Q: A tyrosine flanked by nonpolar side chains marks a helical face of the target, a CtsR family transcriptional regulator from Weissella. Here are the starting sequences.

Target: MTSKNMTDIIEAYLLQLLQSQSVVEIRRVELAQRFEVVPSQINYVLRTRFSTHRGYLVDSKRGGSGYIKIARIDEDARSHQLKAMLKMVSQQMTVQTSQELLQIIQDMELMTAREVELVATLLRPASLNRNSAKDGDQTRAHLMQELIERLRFEIIQEGE

Binder: DDDDEDEKELEALIKALLEPNPGPGAEIVAKKLKKILNFGPKKRRKYLDIFKEALERQKEQQQ

A model of the two together, with the target as the first chain:
Amino acid sequence: MTSKNMTDIIEAYLLQLLQSQSVVEIRRVELAQRFEVVPSQINYVLRTRFSTHRGYLVDSKRGGSGYIKIARIDEDARSHQLKAMLKMVSQQMTVQTSQELLQIIQDMELMTAREVELVATLLRPASLNRNSAKDGDQTRAHLMQELIERLRFEIIQEGE
Amino acid sequence: DDDDEDEKELEALIKALLEPNPGPGAEIVAKKLKKILNFGPKKRRKYLDIFKEALERQKEQQQ
């Protein structure tokens, strides 16, 4: 009962901020202190009220700065395609697969040819196979996931 | 009575939120704000102040 009311109040506060800001950024500690709640309550609100299926993207960074970023998903065709690409990325990614995905990103005009070439250089086996080809393929998959998530976030900000 | 004053203040806050932004998004926020009355007097006062500050900052940014 009290937990549900607190969830509704925190949700209303964040929605109020989203009315005037395309991306709401707030320190996790500030939010918890303002409402006198534990961090698990904040996490519950984000997971249940600001989920992707409700039309939101949440990016939260742990560490010394501790932040929460919330944005409303704009239903852009490019955002839809990037979301589909993320579902296709496995735990390992070959050089060839990464080149194919980078070409798709370039065709969507989300990266220039120069940007694609620079990223491709960093993703080659000579750069990533420090211990083994398997470790290199795992690192490549992780880096491509980070790139695609960043591009999705940027599309949301442009549509604002 | 403190409860009556808090309820009047909440109604004014909700009216201020709905007037410039009529529609389903603002009505959802207003409905959730009514939950403030379910808290004890200290927390009601605190939450009312938090939302009043947020509304005033929003008005200054829209100037």

How should I read your answers?

A: Every structure and binding outcome is computed from a modeled interface, not measured. Each candidate is compared with the template, the best design so far. Substitutions are in the binder, and the residues they touch are the target's.

Q: K35, in helix 2, forms a salt bridge with target D8. If K35W were made, would binding suffer?

A: Yes, predicted binding suffers, and the candidate has no reliable placement. Tryptophan probably costs the charge pairing while adding awkward bulk.

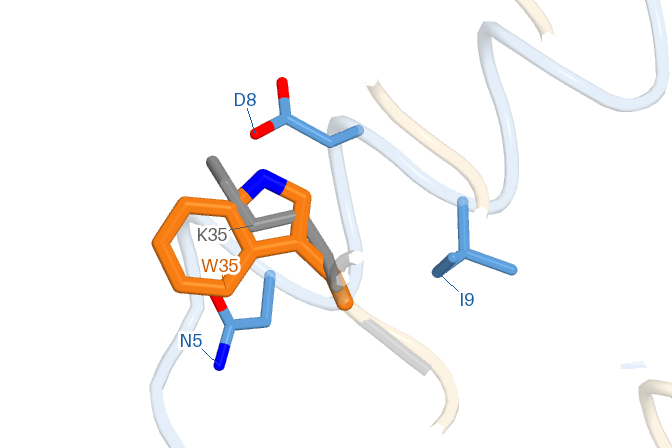
K35W near target N5, D8 and I9, with the old side chain gray, the new one orange and target residues blue. Only one of the repeated predictions is pictured each time, with dashes for its possible hydrogen bonds; some don't hold up in repeat predictions, and the text doesn't count them.

Q: I28, in helix 2, has no consistent contact, while Y47, in helix 3, rests on M6 and F35. Does I28K with Y47F reduce binding?

A: No, it increases predicted binding, and this becomes the template. K28 pairs with E11 and lies against L15, while F47 adds I9 to its contacts. Both the new charge pair and a ring without a hydroxyl in a greasy patch could contribute.

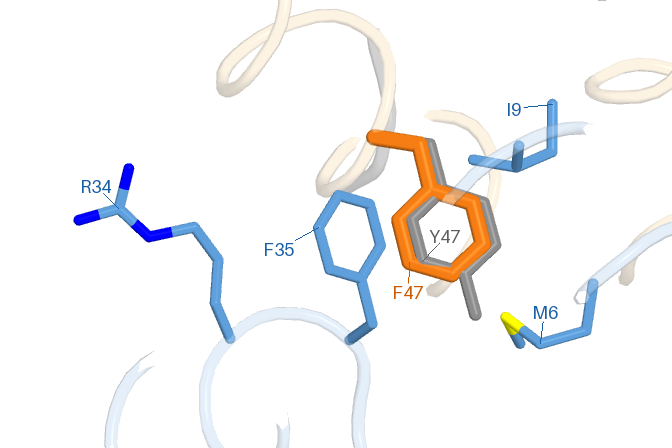
Y47F with target M6, I9, R34 and F35.

Q: F39, in a loop, covers N5, M6 and I9. Would you expect F39M to help the binder engage?

A: No, it should hinder engagement greatly. No trustworthy binding arrangement emerges, suggesting that flexible methionine cannot stand in for a flat, rigid ring here.

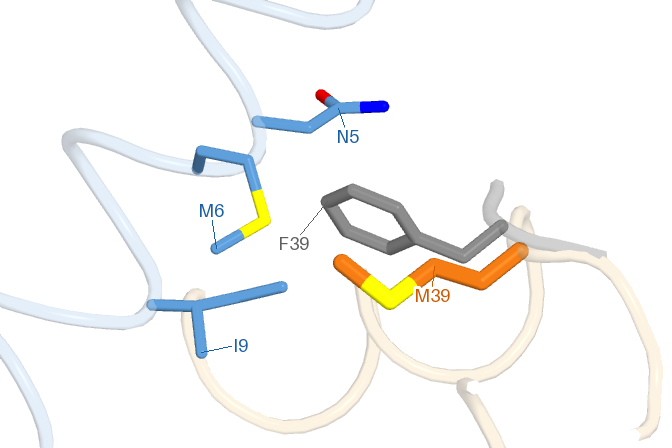
F39M beside target N5, M6 and I9.

Q: A26, in helix 2, grazes Q19, and I50, in helix 3, sits against Y13, R34 and F35. Would binding suffer with A26M and I50L?

A: Yes, severely in the prediction, which leaves the binder's position uncertain. Leucine's different branching may fit poorly, or methionine may crowd its neighbors.

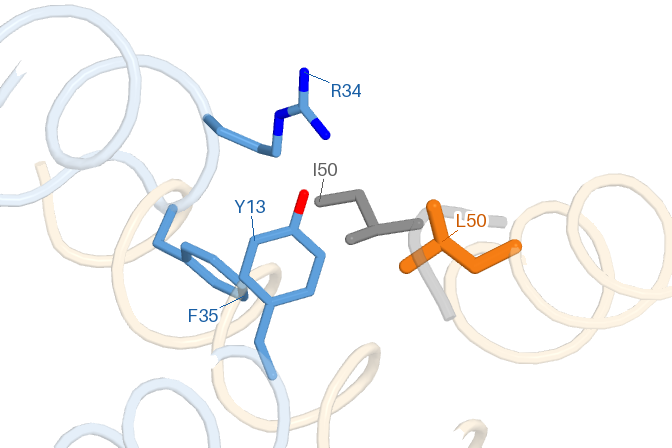
I50L overlaid on the earlier pose, with target Y13, R34 and F35.

Q: K32, in helix 2, bridges to D8 and E11, though it lies near the like-charged R49. Does K32E, together with F39L in the loop over N5, M6 and I9, reduce binding?

A: Yes, predicted binding falls sharply, with no dependable docking. Glutamate would face two acidic residues, and leucine removes the ring, so either could be responsible.

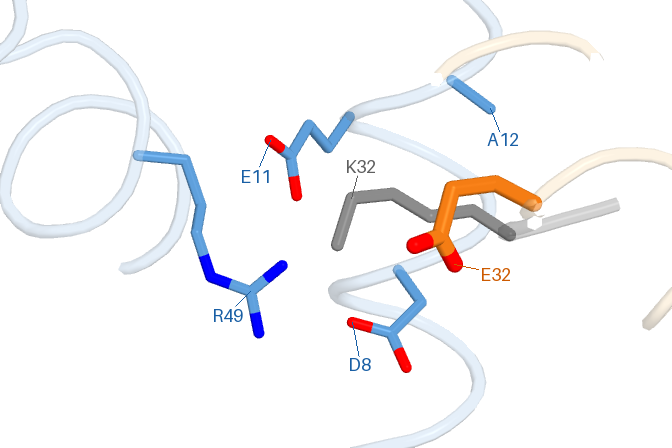
K32E near target D8, E11, A12 and R49.

Q: In helix 3, F51 contacts I9, A12 and Y13, and L55 brushes Q16. Would you expect F51L with L55P to help?

A: No, it should hinder engagement badly, and the modeled complex is unreliable. Leucine offers less packing surface and proline tends to break helices, but their effects cannot be separated.

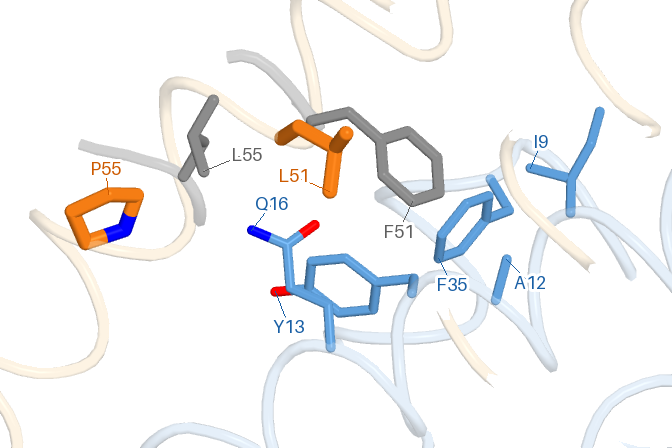
F51L and L55P with target I9, A12, Y13, Q16 and F35.

Q: K28 pairs with E11 and leans on L15. If K28Q were made, would binding suffer?

A: Yes, predicted binding suffers heavily, with no convincing placement. Glutamine is neutral and has a shorter nonpolar stem. That may matter, though it hardly explains so large a drop when the original isoleucine made no steady contact.

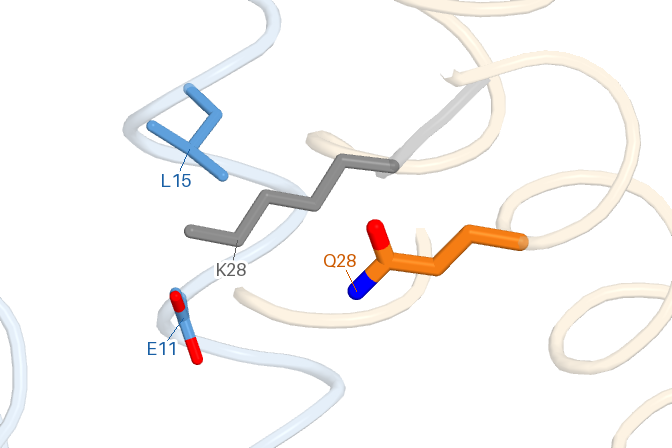
K28Q overlaid on the earlier pose, with target E11 and L15.

Q: A54, in helix 3, only skims Y13, Q16 and L17. Does A54V reduce binding?

A: No, computed binding increases, and the template takes V54. Valine presses on Y13, plausibly filling space that alanine leaves empty. Binder Q58 also gains hydrogen bonds to S20 and the Q16 backbone, although binder K35 and F51 lose touch with I9.

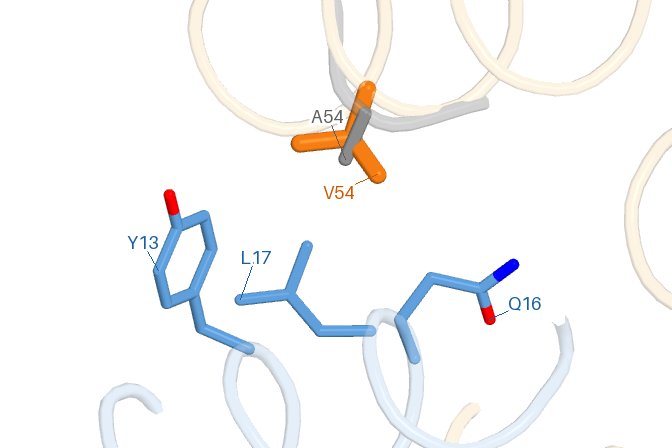
A54V beside target Y13, Q16 and L17.

Q: Binder L17, in helix 1, just reaches Q16, and K28 now simply rests on L15. Would you expect L17M with K28M to help?

A: No, it should hinder engagement. M17 packs against Q16, M28 keeps L15, and binder V54 reaches target L17, so the contacts do not explain the decline. Losing a positive charge near E11 is one possibility.

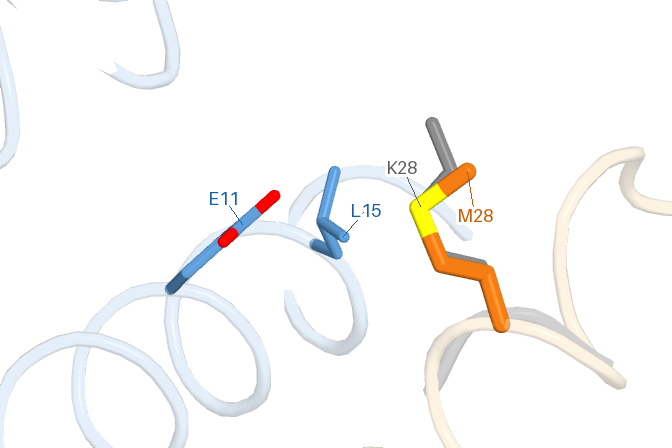
K28M with target E11 and L15.

Q: I36, in helix 2, touches I9, next to F39 on N5, M6 and I9. Would binding suffer with I36M and F39M?

A: Yes, the predicted loss is large. Both methionines touch I9, but position 39 gives up N5 and M6, and binder N38 loses its hydrogen bond to N5. Gains elsewhere do not compensate, which fits the earlier result for F39M alone.

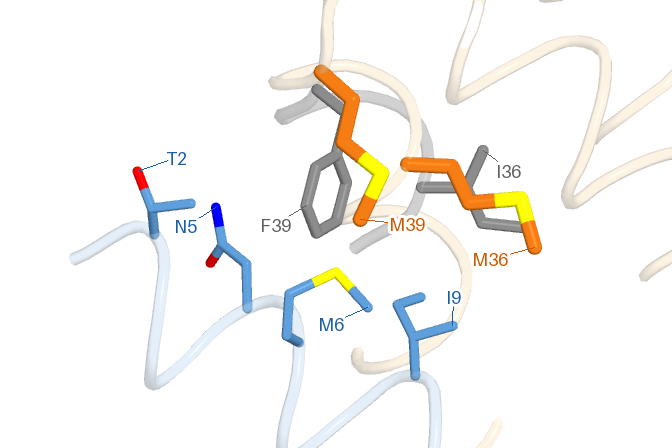
F39M and I36M with target T2, N5, M6 and I9.

Q: With binder L17 still grazing Q16 and F39 covering that same patch, does L17M with F39Q reduce binding?

A: Yes, it greatly reduces predicted binding, and no credible complex results. A polar amide probably suits M6 and I9 poorly, though L17M may share the blame.

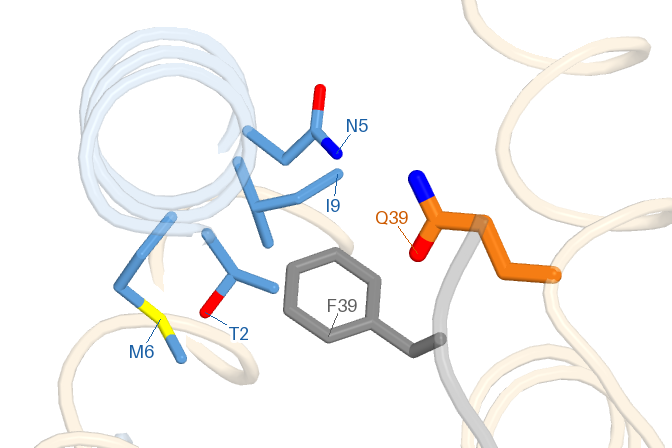
F39Q overlaid on the earlier pose, with target T2, N5, M6 and I9.

Q: N21, in a loop, has no lasting contact, and V29, in helix 2, meets L15. Would you expect N21Y with V29I to help?

A: Yes, it should help, and both enter the template. Y21 lies against Q19 and S20, while I29 extends to Q19 and keeps L15. Elsewhere, the backbone of binder L17 hydrogen bonds to Q16, binder L33 meets A12, and F51 regains I9. The larger pair probably covers the target helix more fully, though neither earns the credit alone.

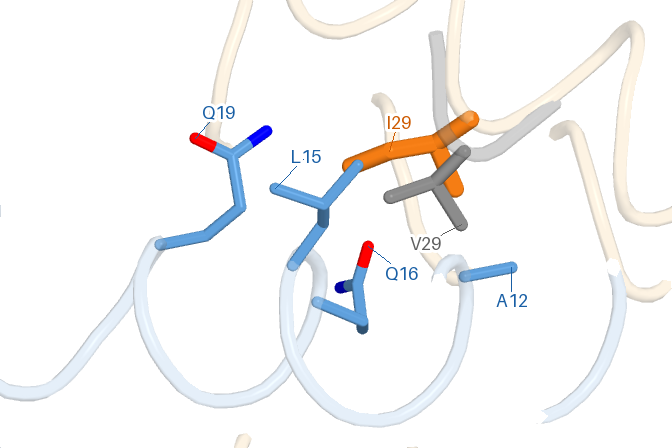
V29I with target A12, L15, Q16 and Q19, the old binder overlaid on the new pose.

Q: Q58, in helix 3, hydrogen bonds to S20 and to both the side chain and backbone of Q16. If Q58F were made, would binding suffer?

A: Yes, modeled binding suffers greatly. Phenylalanine touches both residues but cannot supply those hydrogen bonds, the likely reason. Binder L17, Y21 and I29 also lose contacts nearby.

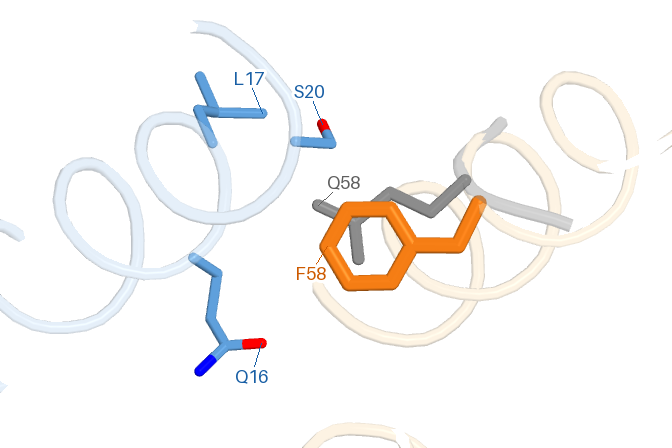
Q58F beside target Q16, L17 and S20.

Q: Binder L17 packs and hydrogen bonds with Q16, and L33, in helix 2, sits on A12. Does L17Q with L33V reduce binding?

A: Yes, steeply, and the prediction cannot settle on a pose. Shorter valine may miss A12, and losing two leucines may loosen the binder's own helical packing.

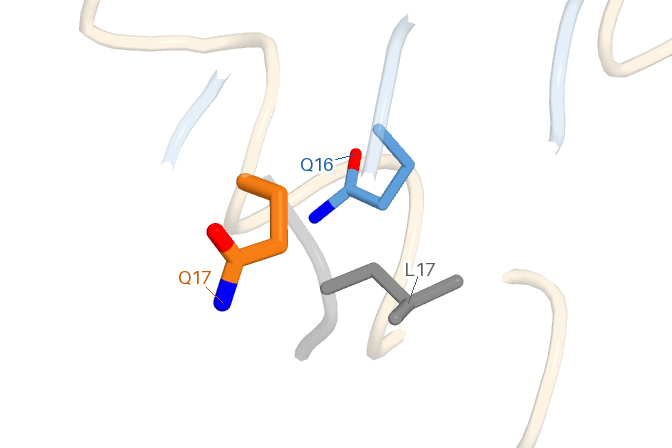
L17Q overlaid on the earlier pose, with target Q16.

Q: A26 lightly touches Q19, and I50 spans Y13, R34 and F35. Would you expect A26E with I50A to help?

A: No, it should hinder engagement greatly. E26 finds no steady partner, and A50 keeps only R34. Alanine probably leaves a gap beside the two aromatic rings, but binder L17 also loses Q16, and either substitution could contribute.

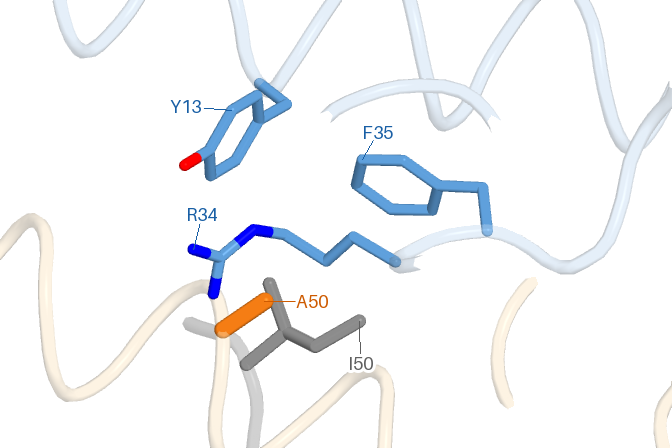
I50A with target Y13, R34 and F35.

Q: K35 touches N5 and bridges to D8, while F47 contacts M6, I9 and F35. Would binding suffer with K35Q and F47Y?

A: Yes, predicted binding suffers. Q35 touches D8 without a salt bridge, and Y47 loses I9, as does binder F51. Both the missing charge and the restored hydroxyl are plausible causes.

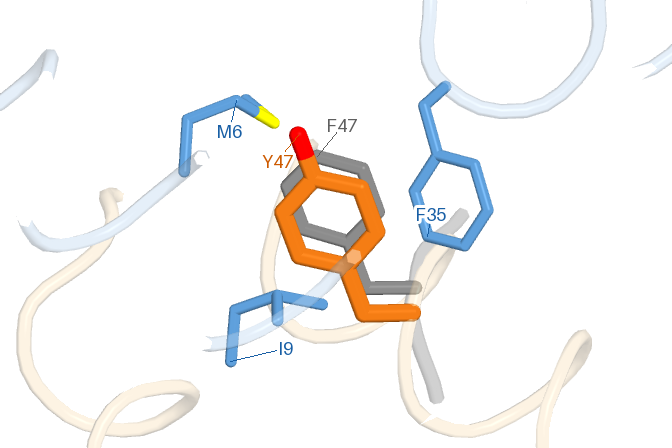
F47Y with target M6, I9 and F35.

Q: Which design comes out best overall?

A: The template carrying N21Y, I28K, V29I, Y47F and A54V. Its predicted binding is far better than the starting design's, and its interface is modeled with confidence.

Final binder: DDDDEDEKELEALIKALLEPYPGPGAEKIAKKLKKILNFGPKKRRKFLDIFKEVLERQKEQQQ

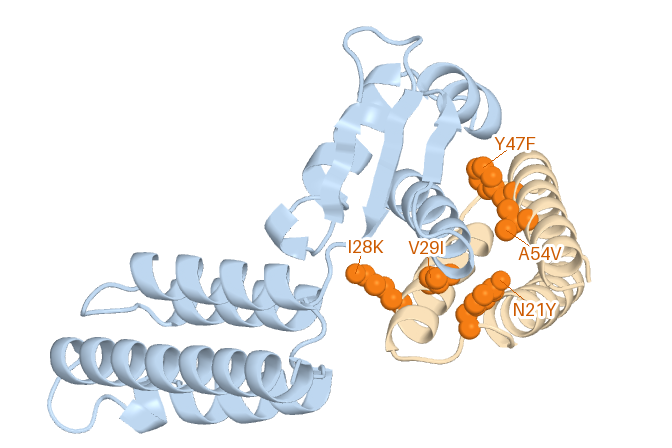
The final complex, with the target pale blue, the binder pale orange and side chains that differ from the start as orange spheres.

Q: What does this target want from a binder?

A: The predictions favor close nonpolar packing over target M6, I9, Y13 and F35. The binder supplies it through phenylalanines at 39, 47 and 51 and branched side chains at 36, 50 and 54. Beside that patch, they favor lysines at binder positions 28, 32 and 35, along the face bearing target D8 and E11. Toward target Q16, Q19 and S20, they favor hydrogen bonding from binder Q58 and added coverage from Y21 and I29.

The clearest things to avoid, by these predictions, are replacing binder F39, giving up Q58's amide, and removing K28 or K35. Changing I50, shrinking F51 or L33, reversing K32's charge and putting proline in helix 3 also look unfavorable, but that evidence comes only from paired substitutions.